# Fitting a helical minibinder to a bacterial inclusion body associated protein

A tryptophan, with its broad ring and a nitrogen able to donate a hydrogen bond, was the most distinctive residue of this largely nonpolar, helical site. The target was the inclusion body associated protein of Granulibacter bethesdensis.

Target sequence: MIPGPDDLMAFHRDNFDALLQCSQVWASGFQELSRQWLASAQDGLETATNAMRRMAETRSVQDMIEVQNSFARDVMEKAVVDTSRLADASMRVAEQALAPLTERVSAAVDRMG

The binder had 70 residues, arranged as two helices joined by a loop.

Starting sequence: SVMETSVRALATIRKMRAQKAELAREVEENGFSDPDLVARLVAELQGSIVEFAELFFQLIAEINEVRRNN

The two are predicted to dock like this:
Amino acid sequence: MIPGPDDLMAFHRDNFDALLQCSQVWASGFQELSRQWLASAQDGLETATNAMRRMAETRSVQDMIEVQNSFARDVMEKAVVDTSRLADASMRVAEQALAPLTERVSAAVDRMG
Amino acid sequence: SVMETSVRALATIRKMRAQKAELAREVEENGFSDPDLVARLVAELQGSIVEFAELFFQLIAEINEVRRNN
Repeated sequence: MIPGPDDLMAFHRDNFDALLQCSQVWASGFQELSRQWLASAQDGLETATNAMRRMAETRSVQDMIEVQNSFARDVMEKAVVDTSRLADASMRVAEQALAPLTERVSAAVDRMG
Repeated sequence: SVMETSVRALATIRKMRAQKAELAREVEENGFSDPDLVARLVAELQGSIVEFAELFFQLIAEINEVRRNN
């Protein structure tokens, strides 16, 4: 039998308490995520701008190829690192804030569905 | 509702974990030999990060509405 009213009320109370408890954790995490996201966007823009300037300053095809290869690698490496860090931070916030809910939300949906 | 938004947020996290693993595997195995693929994998992961942030922000707003009404 699907749990009775007391079980449903306890489930909602526990989920609500978990999300309230994590709201302060989320605020701190959101500030850090926002700072990292903004810094990554600014760094990417600066990198692109500098590469365009270096391309305009090259005097030979050989130099232009070297600048292009170096820029492409630098941009990709930074993008991979920064994006992976943001993903890790997002998953950590979810574990702290949503993990108490994961089993209960999935179970409730499955049992209702 | 809080439950529906939570389910969507968790689904996005599962997708994000798989996308991060795929990106990491491509870089470890092939480096940047296929830069268009790496760029696509990065863009997909970035999209999931934005989606999660939106859903989590929506969750906080929904929880605050419940508190305000109680």

Nothing was measured experimentally; all structures and binding effects were computed predictions. Each trial altered the best design so far, called the template.

## The second helix and the target's aromatic residues

Trial 1 combined F56G and R67I, and versus the starting template it was predicted to bind better. Binder Phe56 had rested against target Cys22, Trp26 and Val93, whereas glycine made a backbone hydrogen bond to Trp26. Binder Ile67 kept arginine's contact with target Phe16 and added Leu20. Elsewhere, binder Phe57 reached target Phe30, binder Ile63 traded target Phe16 for Cys22, and binder Leu10 left target Thr102. Less crowding at the tryptophan or a better nonpolar match at position 67 could explain the gain, but neither change was tested alone. Both were carried forward.

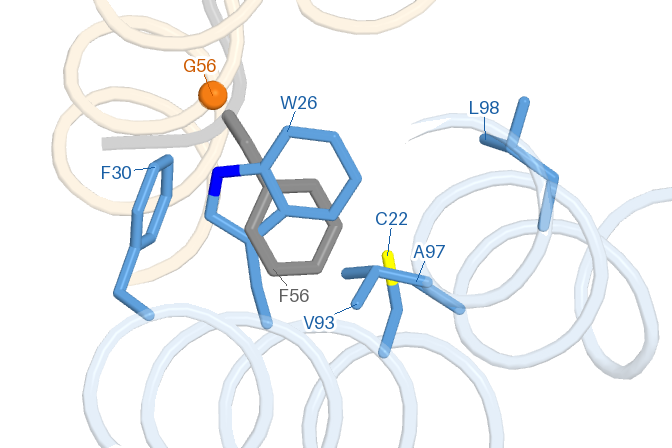
F56G is shown near target Cys22, Trp26 and Phe30, with the old side chain gray, the new residue orange and the target's residues blue. Throughout, dashed lines are the polar contacts of just the one model drawn; only those that persist from model to model count as bonds in the text.

## The loop and the first helix

Under F32Y, in trial 2, predicted affinity held about steady, and the template was kept. Tyrosine in the binder's loop lay against target Met76, Glu77 and Val80, just as phenylalanine had, although binder Val27 lost touch with Val80. The added hydroxyl found no hydrogen-bond partner on the target.

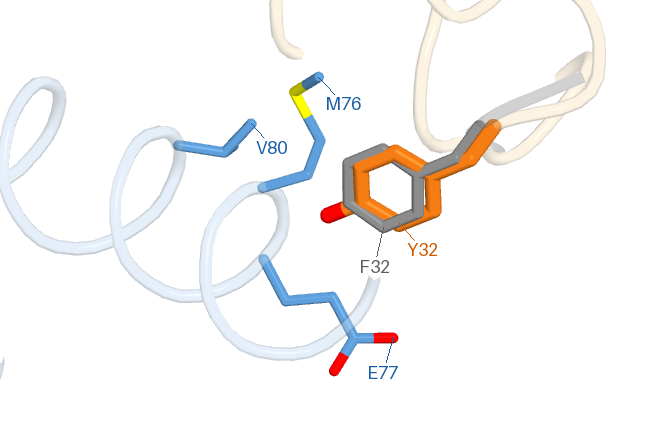
F32Y is shown beside target Met76, Glu77 and Val80.

Benchmarked against the template, the R17A variant of trial 3 ranked about equally for predicted binding and was not adopted. Arg17, on the binder's first helix, had touched target Met91 and formed a salt bridge with Glu95. Alanine retained only the methionine contact. The bridge therefore seemed to add little, as is common when water competes for both charges.

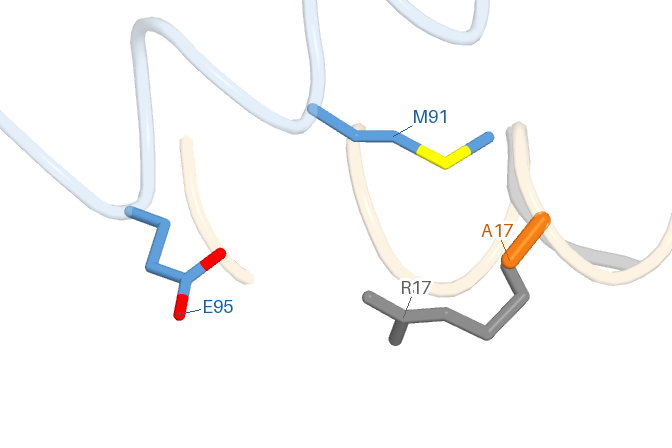
R17A is shown with target Met91 and Glu95.

One would expect the F32H variant of trial 4 to bind about as tightly as the template, which stayed in place. The loop phenylalanine had covered target Met76, Glu77 and Val80, but the more polar histidine made no lasting contact. Binder Met16 also drew away from target Ser90 and Met91. Evidently a residue could sit at the interface without contributing much to the modelled binding.

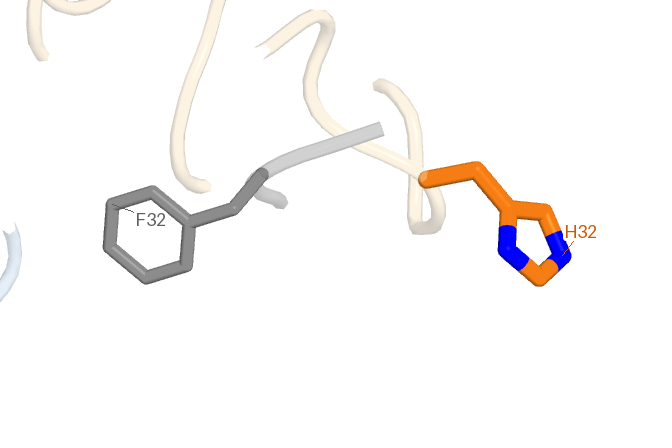
F32H is shown with the old binder laid onto the new pose, and no target residue near enough to draw.

## Along the second helix

Carrying I49P and I63L, the modelled complex of trial 5 appeared far less stable than the template's, and the pair was dropped. Binder Ile49 had lain against target Leu86 and Ala87, while proline reached only Leu86. At binder position 63, leucine kept target Leu19 and Cys22 and added Ser23. Such small contact differences hardly explained so large a loss. Proline lacks the backbone hydrogen needed in the middle of a helix, making it the likelier cause, though it was not tested alone.

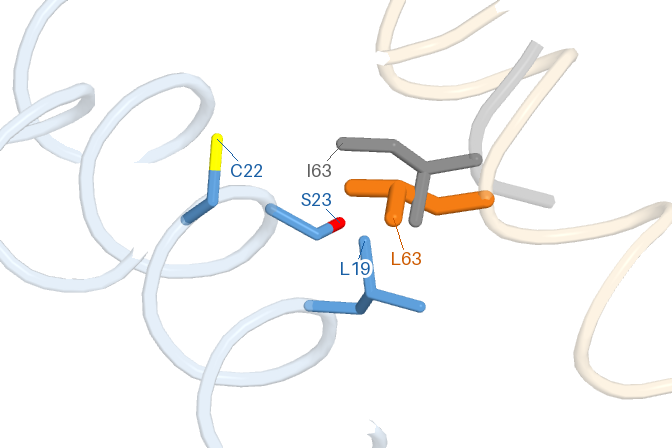
I63L is shown against target Leu19, Cys22 and Ser23.

Versus the template, F57V in trial 6 was predicted to bind about equally well and was not kept. The binder's ring had leaned on target Phe30, which the shorter valine only grazed. This aromatic pairing seemed dispensable.

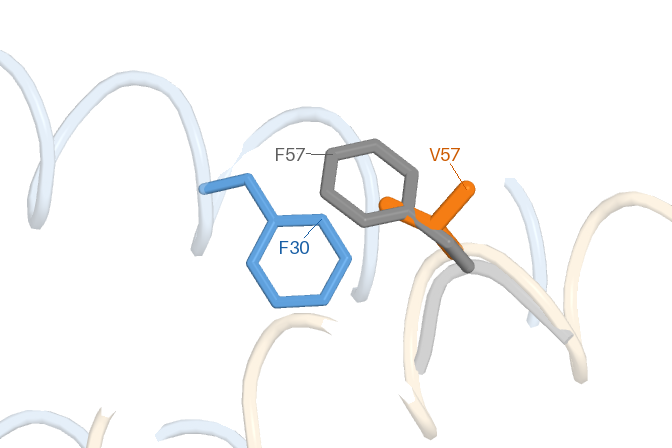
F57V is shown next to target Phe30.

Under N70H, in trial 7, computed affinity stayed roughly level, so the template stood. The binder's last residue went from brushing target Phe16 to resting against it. Chain ends often fray, which may be why the closer contact counted for little.

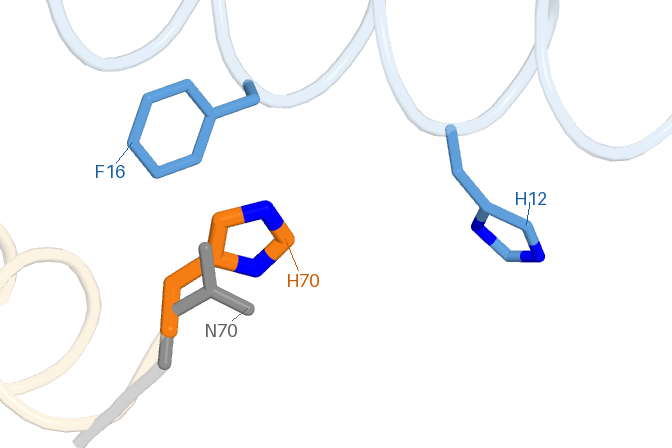
N70H is shown with target His12 and Phe16.

Trial 8 introduced A39I, which ranked alongside the template for predicted binding and was set aside. Early in the binder's second helix, alanine and isoleucine alike only skimmed target Met76, so the added bulk bought no real packing. Binder Ile60 gained target Phe30, while binder Phe32 lost target Val80.

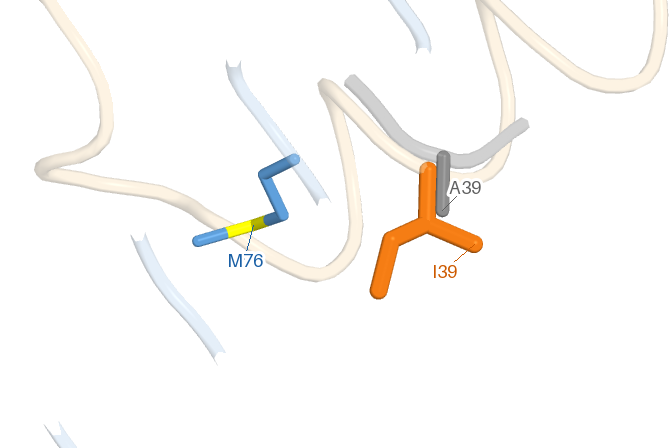
A39I is shown near target Met76.

Trial 9 paired F57L with I60L, a variant expected to bind about as tightly as the template. Binder position 57 gave up target Phe30 for a glancing touch on Trp26, while position 60 kept Trp26 and added Ser23. Binder Val66 also reached target Leu19. The swaps seemed to redistribute packing without improving it, and neither was retained.

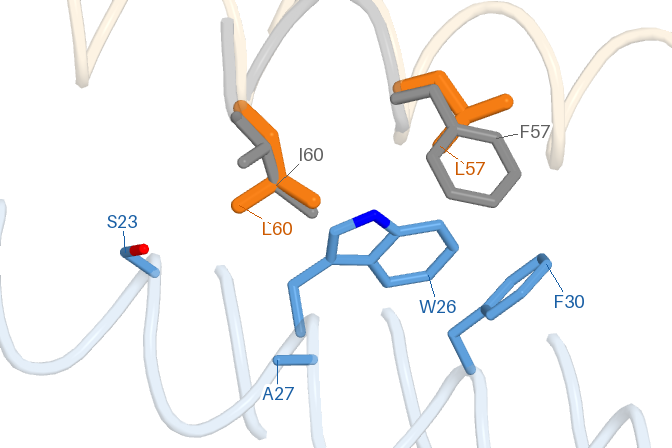
I60L and F57L are shown with target Ser23, Trp26, Ala27 and Phe30.

## The middle of the site and its flanks

Carrying F52L, the modelled complex of trial 10 appeared far more stable than the template's. Leucine, on the binder's second helix, met the same target residues as phenylalanine: Trp26, Ser90 and Ala94. Around it, binder Leu59 gained target Cys22 and binder Ile60 gained target Ala27, while binder Met16 left target Ser90 and binder Phe57 left target Phe30. The contacts alone did not explain the size of the gain, but a smaller aliphatic side chain may have fitted beside the tryptophan more easily than a rigid ring. This variant became the template.

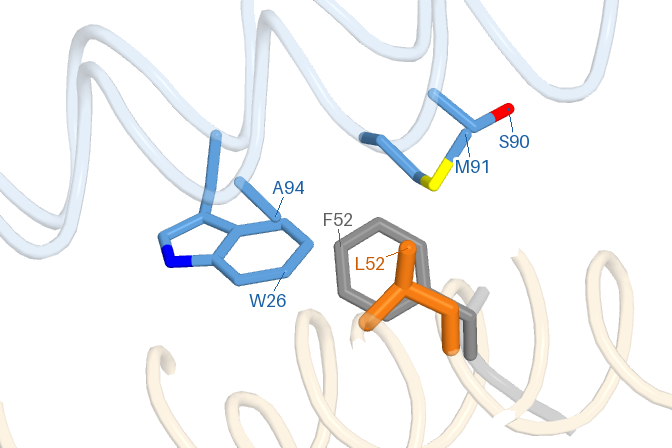
F52L is shown among target Trp26, Ser90, Met91 and Ala94.

Versus that template, A24L in trial 11 was predicted to bind about equally well and was not adopted. Alanine, on the binder's first helix, had made no persistent contact, and leucine only grazed target Val80 and Ser84, while binder Lys20 lost Ser84. The position was probably too peripheral to bury a larger side chain.

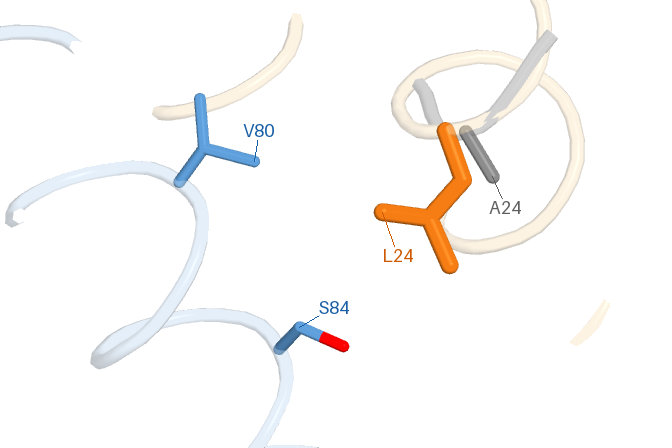
A24L is shown near target Val80 and Ser84.

Under L59Q, in trial 12, predicted affinity went up. Binder Leu59 had lain against target Cys22 and Trp26; glutamine kept the cysteine contact and hydrogen-bonded to the tryptophan. Binder Met3, Leu52 and Phe57 gained target Val105, Met91 and Phe30, respectively, while binder Ala53 lost target Phe30 and binder Ile60 lost target Ala27. An amide oxygen can accept a hydrogen bond from the tryptophan's ring nitrogen, which plausibly explained why a polar residue suited this greasy patch. L59Q joined the template.

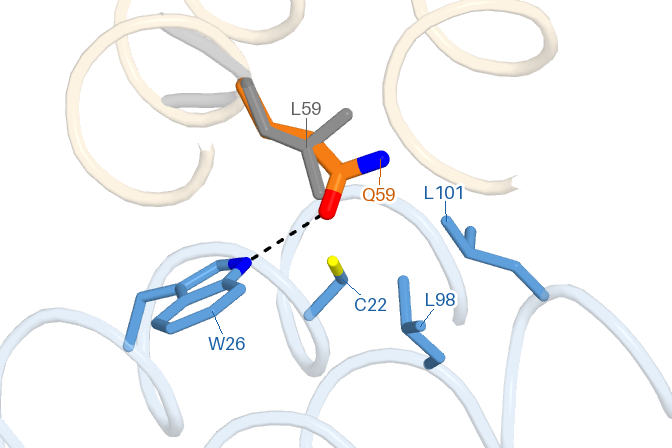
L59Q is shown with target Cys22, Trp26, Leu98 and Leu101.

Benchmarked against the updated template, L45Y in trial 13 ranked about equally for predicted binding and was left behind. Tyrosine covered target Thr83 and Ala87 as leucine had, finding no new partner for its ring. Binder Arg17 lost its packing against target Met91, and binder Lys20 against target Ser84 and Asp88, at no evident net cost.

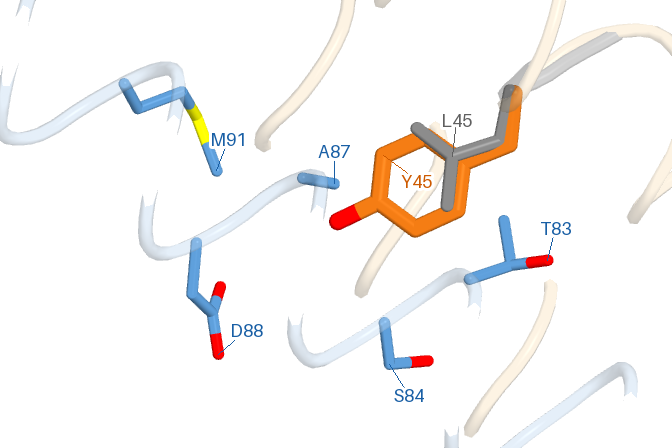
L45Y is shown with target Thr83, Ser84, Ala87 and Asp88.

One would expect the S6V variant of trial 14 to bind about as tightly as the template. Serine, early in the binder's first helix, had scarcely reached target Leu98 and Leu101, whereas valine settled against both. Binder Ala9 added packing with target Leu98, and binder Gln59 with target Trp26. The contacts did not explain why this better nonpolar match brought no gain, and the change was not kept.

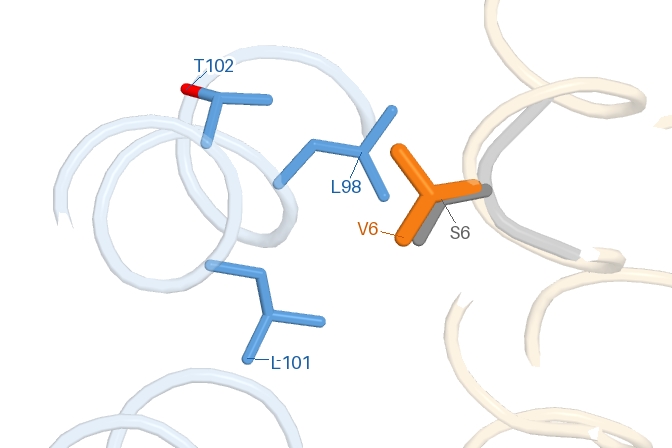
S6V is shown beside target Leu98, Leu101 and Thr102.

Carrying R17P and L52I, the modelled complex of trial 15 appeared about as stable as the template's, and neither change went forward. Binder Pro17 kept target Met91 but lost the salt bridge to Glu95. Binder Ile52 held target Trp26, Ser90 and Ala94 but not Met91. Meanwhile, binder Ile13 reached target Glu95, and binder Lys20 shifted from target Ser84 to Ala87. Unless the changes offset each other, position 52 accepted either aliphatic isomer, and this part of the first helix tolerated even proline.

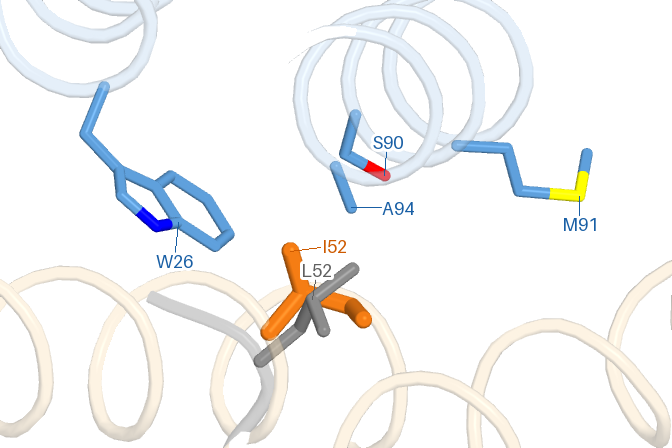
L52I is shown among target Trp26, Ser90, Met91 and Ala94.

## The loop and the face of the second helix

Versus the template, F32L in trial 16 was predicted to bind about equally well and was not retained. Leucine preserved the loop's contacts with target Met76 and Glu77. Together with the tyrosine and histidine variants, it suggested that the position had no particular need for phenylalanine.

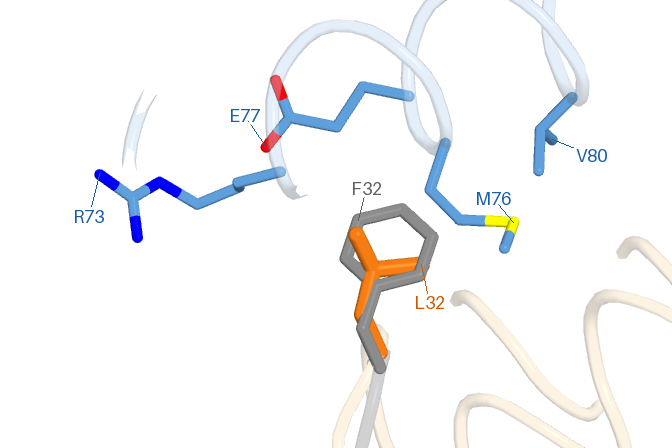
F32L is shown with target Arg73, Met76, Glu77 and Val80.

Under I49V and G56K, in trial 17, predicted affinity went down, and the pair was discarded. Binder Val49 still met target Leu86 and Ala87. Binder Lys56 pressed against target Trp26 and Phe30, which glycine had only brushed, while binder Leu52 lost target Trp26 and Met91 and binder Ile60 lost target Phe30. The long lysine may have displaced its neighbors, in keeping with the earlier gain when Phe56 was removed. Valine's smaller size and weaker helix preference could also have contributed.

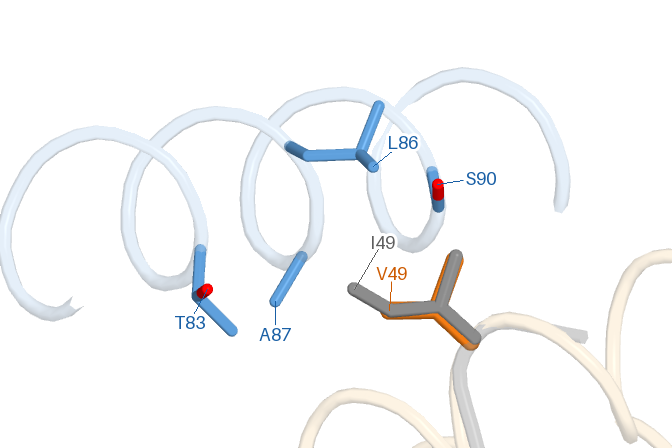
I49V is shown with target Thr83, Leu86, Ala87 and Ser90.

Trial 18 combined F57V and I60N and ranked about level with the template for predicted binding, so the template remained. Binder Val57 kept target Phe30. Binder Ile60 had touched target Trp26 and Phe30, whereas asparagine lay against Ser23 and Trp26 and hydrogen-bonded to the serine. Binder Leu52 again lost target Trp26, so losing that contact did not always mean weaker predicted binding.

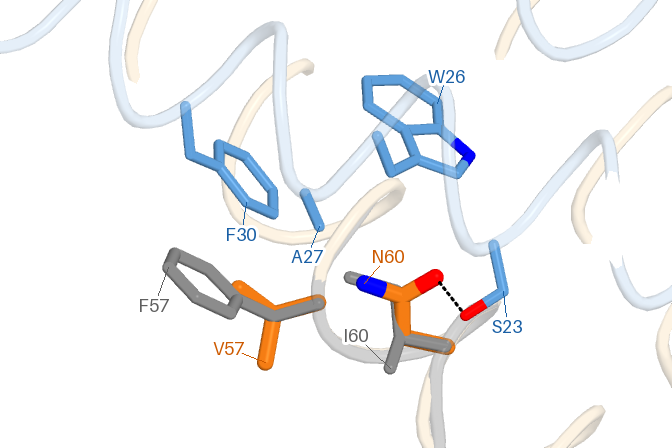
I60N and F57V are shown with target Ser23, Trp26, Ala27 and Phe30.

## The whole interface

The best design came from trial 12 and carried F52L, F56G, L59Q and R67I. It was predicted to bind far better than the start, with a confidently modelled interface.

Final sequence: SVMETSVRALATIRKMRAQKAELAREVEENGFSDPDLVARLVAELQGSIVELAELGFQQIAEINEVIRNN

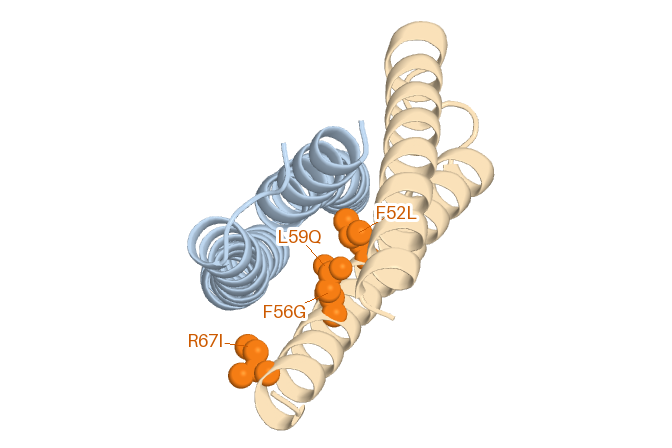
The final complex is shown with the target pale blue, the binder pale orange and the side chains that differ from the start as orange spheres.

The predictions favored a long nonpolar face fitted carefully around target Trp26. The clearest preferences, each isolated by a single change, were for leucine over phenylalanine at binder position 52 and for a hydrogen-bonding glutamine at 59. Glycine at 56 and isoleucine at 67, the latter facing target Phe16 and Leu20, were favored as a pair.

The favored design also kept binder Ile49 against target Leu86 and Ala87, and binder Ile63 against target Leu19, Cys22 and Ser23. Binder Leu10, Ile13, Met16 and Val42 extended the nonpolar face, binder Lys20 formed a salt bridge with target Asp88, and binder Gln46 hydrogen-bonded to target Thr83, although none of these was varied. Binder positions 6, 17, 24, 32, 39, 45, 57, 60 and 70 accepted the substitutions tried without clear benefit.

The predictions argued against phenylalanine at binder position 52 and, less certainly because the changes came in pairs, against proline at 49 and a large side chain at 56. Overall, they favored suitable size and a hydrogen-bond partner beside the tryptophan over extra contact at the edges of the site.